The target is a bacterial DUF5615 domain-containing protein, or possibly one domain of it: MIILDENLHDVEVSAPIARWYPGQVVSVTDLRPKSKIKDEAIPTLLRRVKEPTFVTTNVGDFWNKLQASPAYCIIAIEIPNELISEIPRLLRDILQLETFKTKAARMGKVIHWTPTRIEYYEANRRIVAVPRE

The starting binder is a nanobody (VHH): QVQLQESGGGLVQPGGSLRLSCAASGFTFSSYDMYWVRQAPEKGLEWVSTISPDGRVAYYKDSVKGRFTVSRDNAKNTLYLQMNSLKPEDAAQYYCATNIVTPSDNKLYRGQGTQVTVSS

Predicted complex (target, then binder):
């Protein structure tokens, strides 16, 4: 299941992802409509979903702050909110990398994508660089 | 205060060339990825190119690969976009930009833009 952060709940993002992703694509708001939960509550929500991949542009709150857990994958995409229409292509490229290709392979990772770097950490907090391919 | 000022736009025939420049101030230019983005009428903001802080790695939208070249001169705090083989679909307002991440959001800082017009 791909779970989009609230600001990514847009047809320009969700519909193109749904064309190539075989699983469900939902918004975090679909899991709790009318409730805005601060980012510190997101890990608790994700633990209730099987093998979730949470996608956000909120790098500042998720990258290098959030404890990684086998219960979820976090993908923090460092792109301006004005350019979120690029996320479907970027997400496809990220999930084609061997390190992230399957749900099992990416669970437990907090992933940081920038235009020039792809990196992740797991529970040990060691940052690992991933080659672009 | 972040300040970005684009220049070098104008009117060009299809197949022509233009070189855009962007003067940057108010931040440590050499520490940030720099972007070229554009906006055509009836379209949203479109990513064109990104260049790494040291200028060694550049990425391009597929439709401009091989035609556009981004570069930077960190000593002059200046970003460049060389546009060759211009097409009518390249006509847009072009913006120099940088993405500065805050605890609450990603923020795109951009200038006023420079107009590129391609007339057939």
């Amino acid at each position: 299941m791909i779970i989009l952060d609230e600001n990514l709940h847009d047809v320009e993002v969700s519909a193109p992802i749904a064309r190539w992703y075989p699983g469900q694509v939902v918004s975090v708001t679909d899991l709790r409509p009318k409730s805005k939960i601060k980012d510190e509550a997101i890990p608790t929500l994700l633990r209730r979903v099987k093998e979730p991949t949470f996608v956000t542009t909120n790098v500042g709150d998720f990258w290098n702050k959030l404890q990684a857990s086998p219960a979820y994958c976090i993908i923090a995409i460092e792109i301006p909110n004005e350019l979120i229409s690029e996320i479907p292509r970027l997400l496809r490229d990220i999930l084609q990398l061997e390190t992230f290709k399957t749900k099992a392979a990416r669970m437990g990772k907090v992933i940081h994508w920038t235009p020039t770097r792809i990196e992740y950490y797991e529970a040990n907090r060691r940052i690992v660089a991933v080659p672009r391919e | 205060q972040v300040q970005l000022q684009e220049s070098g736009g104008g009117l060009v025939q299809p197949g022509g060339s233009l070189r855009l420049s962007c003067a940057a101030s108010g931040f440590t230019f050499s520490s940030y990825d720099m972007y070229w983005v554009r906006q055509a009428p009836e379209k949203g903001l479109e990513w064109v190119s990104t260049i790494s802080p040291d200028g060694r790695v550049a990425y391009y939208k597929d439709s401009v690969k091989g035609r556009f070249t981004v570069s930077r001169d960190n000593a002059k705090n200046t970003l460049y976009l060389q546009m060759n083989s211009l097409k009518p679909e390249d006509a847009a307002q072009y913006y120099c930009a940088t993405n500065i991440v805050t605890p609450s959001d990603n923020k795109l800082y951009r200038g006023q833009g420079t107009q590129v017009t391609v007339s057939s």

The site on the target lies mostly in loops, comprising Thr57, the stretch from Glu78 to Leu83, Pro115, Thr116 and Arg132, with Gly60, Glu86 and Arg89 contributed by helices. Residues are numbered sequentially along each chain, without an antibody numbering scheme. All structures and outcomes here are computed, and none is measured. Each design mutates the template, the best nanobody so far, and is compared with it.

The first design makes D33T and Y35I in CDR1 and ranks lower than the starting sequence. An acid and an aromatic residue give way to two β-branched side chains. Neither nanobody can be placed reliably on the target, so contacts offer no explanation.

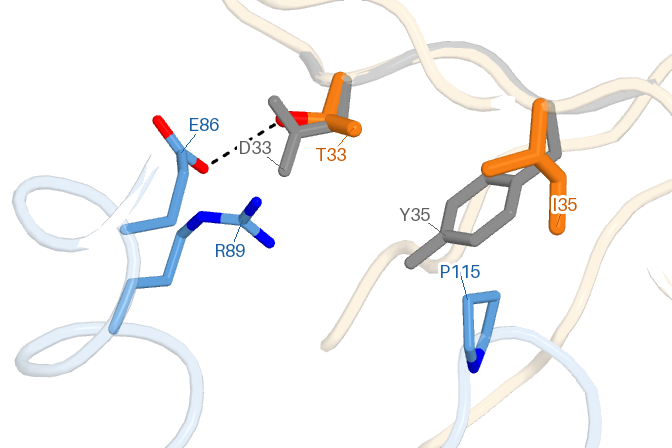
D33T and Y35I near target Glu86, Arg89 and Pro115, with the old binder laid onto the new pose (old side chains gray, new ones orange, target residues blue). In every panel, a dashed line is a polar contact in that particular model; the text counts only contacts that most of the models share.

With P103R, S104L and N106Y in CDR3, predicted binding is reduced. The loop loses a rigid proline and gains bulk and a positive charge, but how it meets the target remains uncertain.

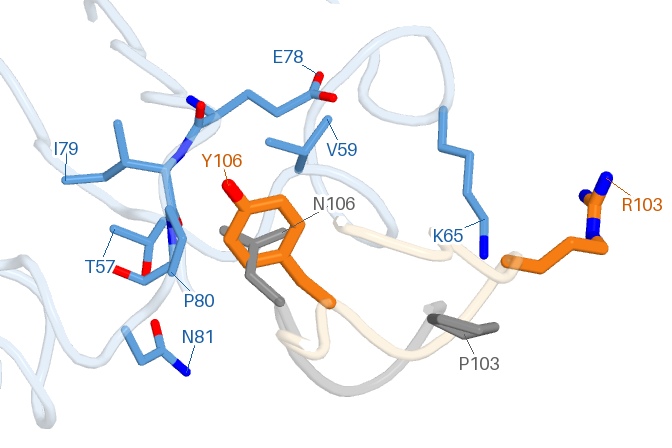
N106Y and P103R with target Thr57, Val59, Lys65 and Glu78 to Asn81.

Another CDR3 combination, N99Y with S104K, is disfavored by the calculation. The added aromatic ring and lysine yield no dependable binding geometry to interpret, and the starting sequence stays as the template.

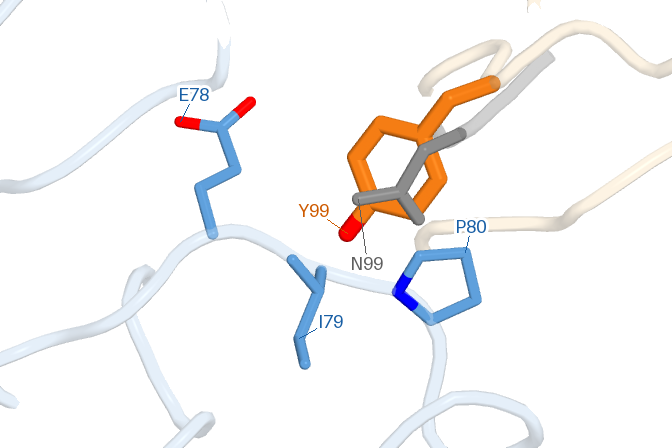
N99Y beside target Glu78, Ile79 and Pro80.

Combining Y59R in CDR2 with N106K and L108F in CDR3 improves predicted binding, and this design becomes the template. The nanobody now adopts a defined pose. Its Arg59 lies against target Arg132 and Glu133, forming a salt bridge with the glutamate while sitting close to the like charge of the arginine. Binder Phe108 rests on target Pro80 and Glu82, and binder Lys106 just brushes target Gly60 and Asp61. An aromatic face generally suits a proline ring, so both that packing and the salt bridge are plausible contributors, though the three mutations share the credit.

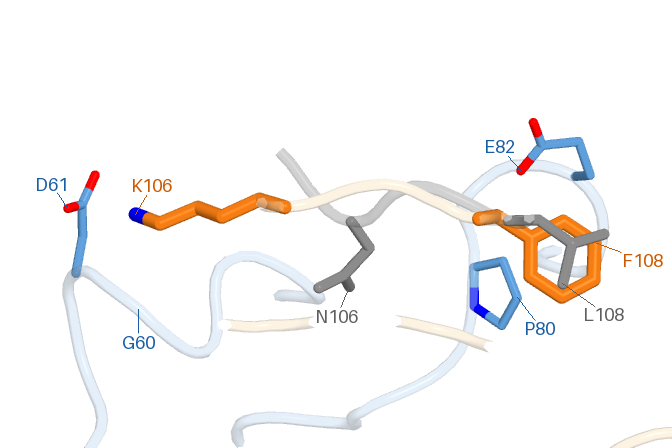
N106K and L108F with target Gly60, Asp61, Pro80 and Glu82, the old binder laid onto the new pose.

The design carrying S52T and N99P ranks lower. In the template, Ser52 of CDR2 sits against target Thr116, and Asn99 of CDR3 grazes target Glu78, Ile79 and Pro80. After mutation the pose is uncertain. The extra methyl group may crowd its neighbor, or the proline may distort the CDR3 backbone.

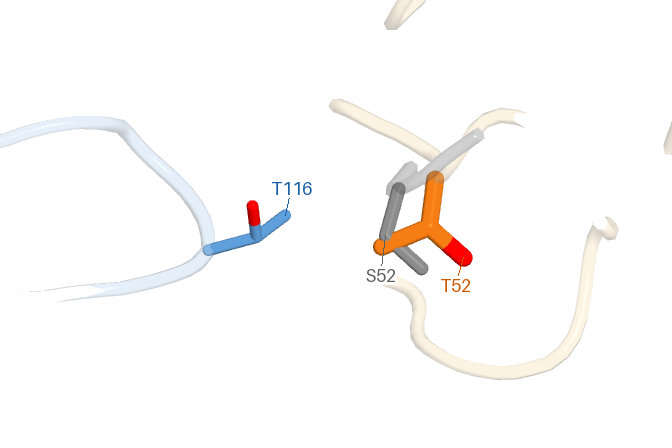
S52T next to target Thr116.

Pairing P53A with R59Y in CDR2 reduces predicted binding. Binder Pro53 has no consistent contact to lose, although it may shape the loop. Restoring tyrosine at position 59 removes the salt bridge to target Glu133, which could help explain why the nanobody no longer settles in place.

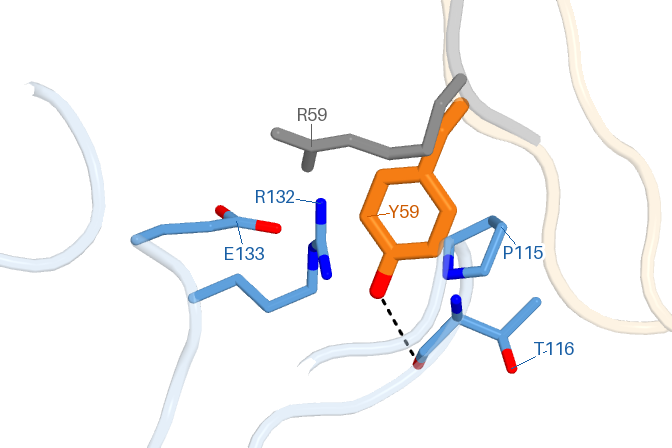
R59Y with target Pro115, Thr116, Arg132 and Glu133.

When R59Y comes with K106N, the design ranks far lower. It gives up the arginine that pairs with target Glu133 and the lysine near target Asp61, and it has no reliable pose. This sequence is the starting nanobody plus L108F, so the phenylalanine alone cannot reproduce the template's gain. The steeper fall than in the preceding design hints that binder Lys106 matters more than its light contacts suggest, although P53A clouds that comparison.

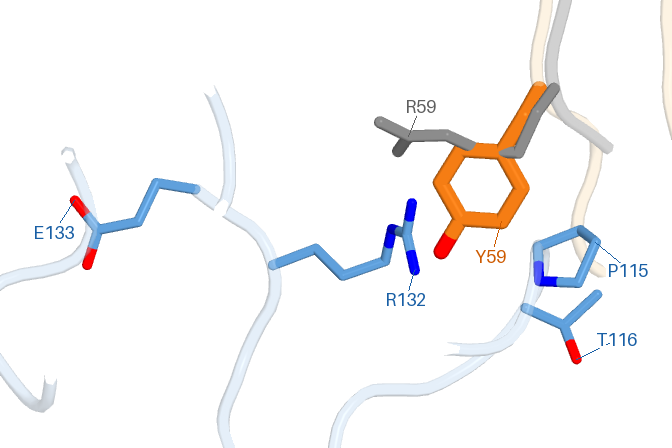
R59Y among target residues Pro115, Thr116, Arg132 and Glu133.

D33E in CDR1 and V101Y in CDR3 are together disfavored by the calculation. Binder Asp33 hydrogen-bonds to target Thr116 despite lying near the negative charge of target Glu78, which binder Val101 only skims. A longer acid could disturb that bond while keeping the repulsion, and tyrosine may be too large. The mutant's placement is too uncertain to tell.

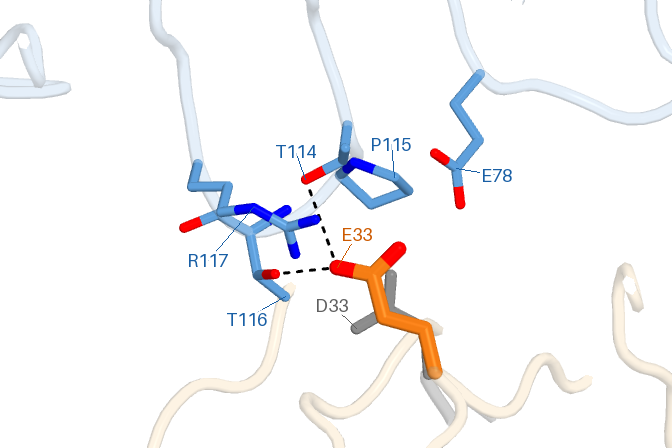
D33E with target Glu78 and Thr114 to Arg117.

Y35N and T50S leave predicted binding essentially unchanged, and the template is kept. Binder Tyr35 covers target Pro80 and Pro115, whereas asparagine hardly reaches Pro115. Serine at binder position 50 preserves the threonine's contact with that proline.

Elsewhere the interface shifts. Binder Asp33 gains a hydrogen bond to target Thr114 and a salt bridge to target Arg117, and binder Asn99 closes onto target Glu78. Meanwhile, the nanobody's framework residues Val37 and Trp47 lose their packing against target Leu83, and the tryptophan also leaves target Glu86. The new, largely polar contacts appear to offset the lost packing.

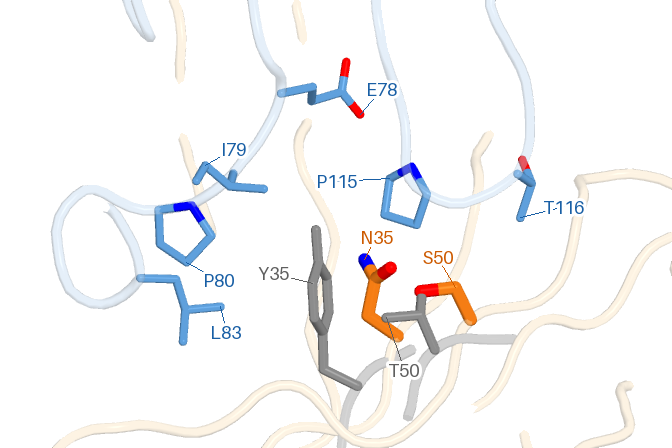
Y35N and T50S with target Glu78 to Pro80, Leu83, Pro115 and Thr116.

Introducing two methionines, Y35M and F108M, gives a design that ranks lower. Both original rings touch target Pro80, with the tyrosine also on target Pro115 and the phenylalanine on target Glu82. The pose becomes uncertain, suggesting that flexible hydrophobic chains do not replace flat rings at one or both positions.

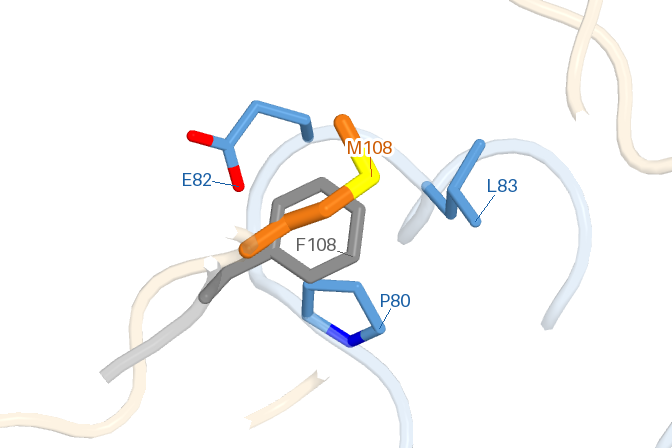
F108M beside target Pro80, Glu82 and Leu83.

For S52N, R59K and F108V, predicted binding is greatly reduced. The mutations affect three contact points, at target Thr116, at Arg132 and Glu133, and at Pro80 and Glu82, and no clear pose survives. Lysine keeps the charge of arginine but has less reach, valine offers much less surface than phenylalanine, and asparagine needs more room than serine. Any of these could contribute.

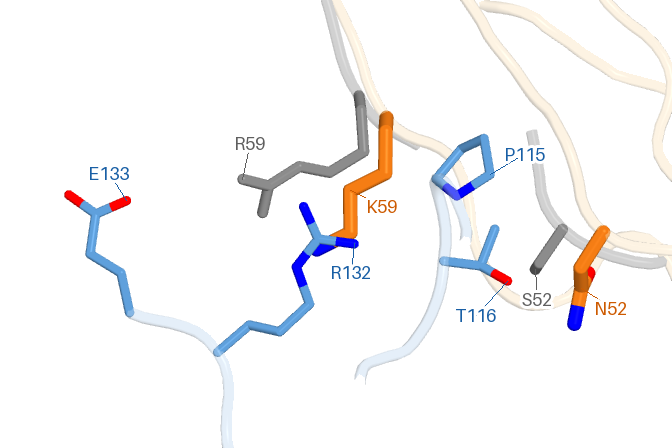
R59K and S52N with target Pro115, Thr116, Arg132 and Glu133.

R59D with N99L is strongly favored by the calculation, and both mutations pass into the template. Binder Asp59 forms a salt bridge with target Arg132, trading the earlier bridge to target Glu133 for one without two arginines side by side. Binder Leu99 fits against target Glu78, Ile79 and Pro80, which asparagine only grazed. Binder Val101 also now packs against target Glu78, and binder Lys106 gains a hydrogen bond to target Asn81. Better charge matching and a more closely seated CDR3 are the likely reasons, but their shares cannot be separated.

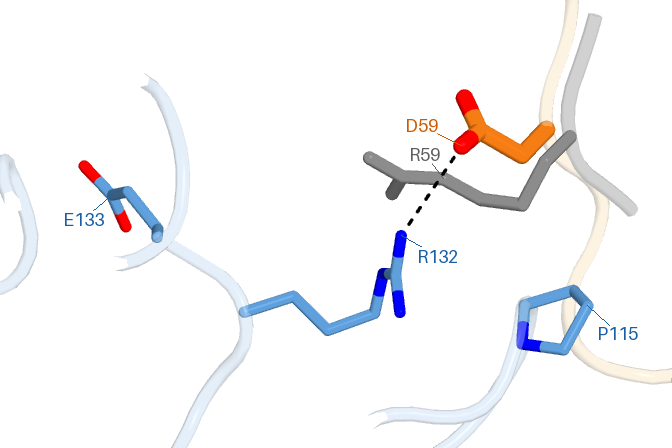
R59D with target Pro115, Arg132 and Glu133.

On this template, I51F and L99K rank far lower. Binder Ile51 in CDR2 makes only glancing contact with target Thr116, while binder Leu99 lies along target Glu78 to Pro80. Lysine might seem a partner for that glutamate, yet the pose is no longer defined. A charge may be poorly tolerated beside target Ile79 and Pro80, though the bulky phenylalanine could also disturb CDR2.

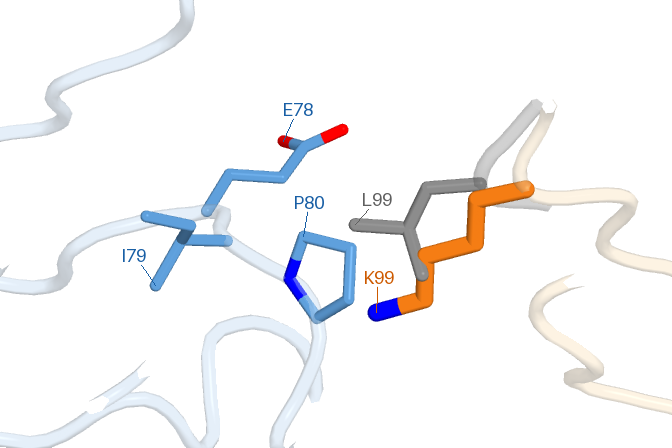
L99K beside target Glu78, Ile79 and Pro80.

The combination of Y35F, D59Q and L99K sharply reduces predicted binding. Binder Tyr35, now against target Pro80, Leu83 and Pro115, loses only its hydroxyl. Neutral glutamine cannot keep the salt bridge to target Arg132, and lysine again displaces the well-packed leucine. Those two changes look the more disruptive, but there is no trustworthy pose to confirm it.

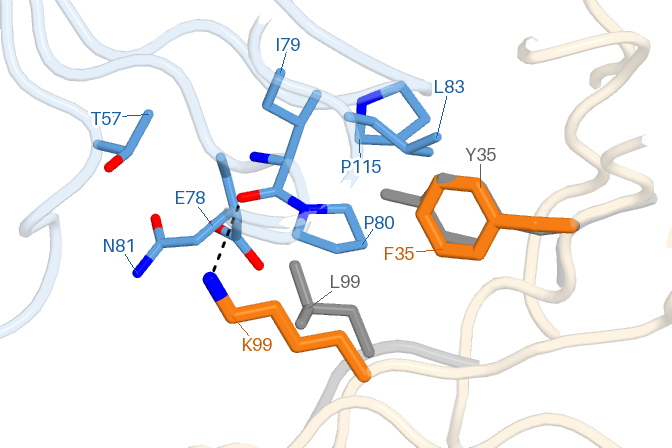
L99K and Y35F with target Thr57, Glu78 to Asn81, Leu83 and Pro115.

T50I alongside L99K is strongly disfavored. Isoleucine enlarges a side chain that already touches target Pro115, and the nanobody again lacks a settled position. Three designs with L99K and different accompanying mutations all fall steeply, which points to the lysine as a shared cause, although none tests it alone.

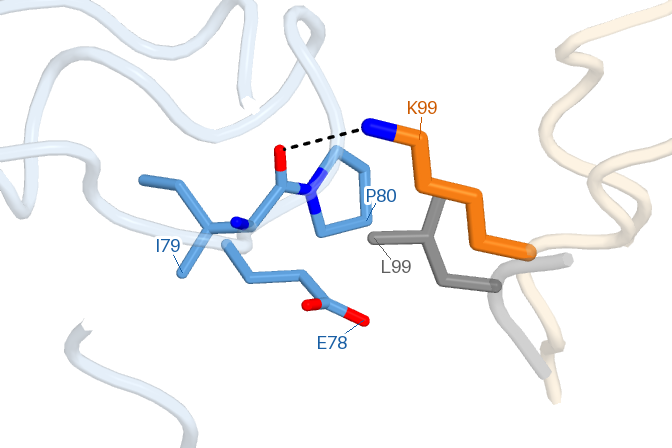
L99K with the target stretch from Glu78 to Pro80.

With T50L and K106N, predicted binding is greatly reduced. Here the pose remains interpretable. In the template, Lys106 hydrogen-bonds to the backbone of target Thr57 and Ile79 and makes further hydrogen bonds with target Thr57 and Asn81. The shorter asparagine retains only the bond to the Thr57 backbone. Binder Leu50 still meets target Pro115, but binder Tyr35 loses its packing against target Pro80. The diminished hydrogen-bond network is a likely cost, and the larger leucine may add to it.

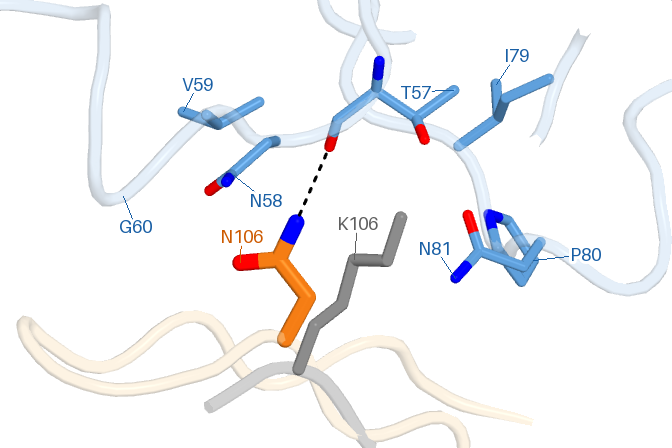
K106N with target Thr57 to Gly60 and Ile79 to Asn81.

The CDR3 mutations L99I and F108Y produce a design that ranks far lower. Both template residues contact target Pro80, with the leucine extending to target Glu78 and Ile79 and the phenylalanine to target Glu82. Moving a branch point and adding a hydroxyl are modest changes, yet together they leave the pose unresolved. This suggests a strict requirement for shape or polarity at one position or both.

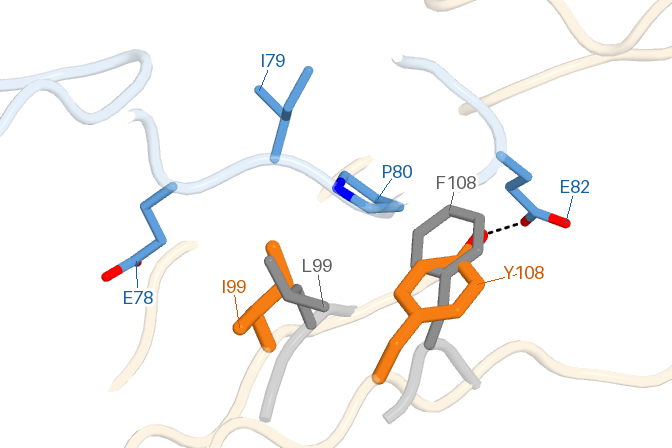
L99I and F108Y with target Glu78, Ile79, Pro80 and Glu82.

The best design overall is the template established by R59D and N99L: QVQLQESGGGLVQPGGSLRLSCAASGFTFSSYDMYWVRQAPEKGLEWVSTISPDGRVADYKDSVKGRFTVSRDNAKNTLYLQMNSLKPEDAAQYYCATLIVTPSDKKFYRGQGTQVTVSS

It differs from the starting nanobody by Y59D, N99L, N106K and L108F and ranks far higher. Its interface is predicted with moderate confidence.

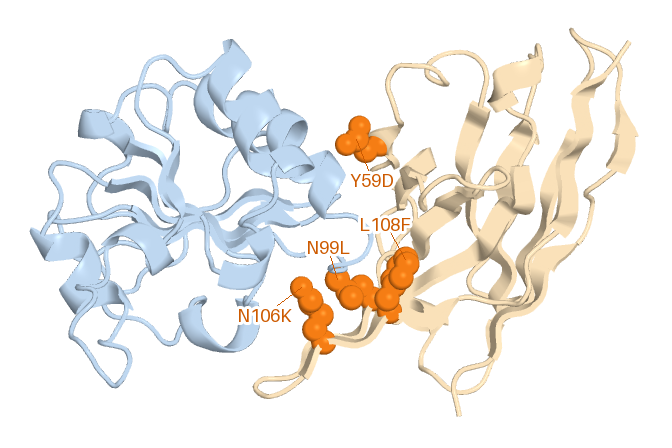
The whole final complex, with the target pale blue, the binder pale orange and the side chains that differ from the start as orange spheres.

The predictions favor a binder whose CDR3 fits closely around the target loop from Glu78 to Glu82. That means leucine at position 99 and phenylalanine at 108 against target Pro80, valine at 101 against target Glu78, and a long hydrogen-bond donor, lysine, at 106 to reach target Thr57, Ile79 and Asn81. At binder position 59 they favor a side chain that makes a salt bridge, with aspartate facing target Arg132 in the highest-ranked combination.

Around these positions, the favored design keeps small CDR2 residues, with Thr50 on target Pro115 and Ser52 and Val57 on target Thr116, which also hydrogen-bonds to binder Asp33. The nanobody's Tyr35 and framework Val37, Leu45 and Trp47 gather around target Leu83, with the tryptophan extending to target Glu86 and Arg89. Positions 35 and 50 allow some latitude, since asparagine and serine together are tolerated on an earlier template.

The clearest thing to avoid is lysine at binder position 99. The calculation also disfavors designs that put tyrosine, proline or isoleucine there, shorten Lys106 to asparagine, replace Phe108, enlarge Thr50 or Ser52, or place tyrosine, glutamine or lysine at 59. Each of these preferences is inferred from mutations made in combination.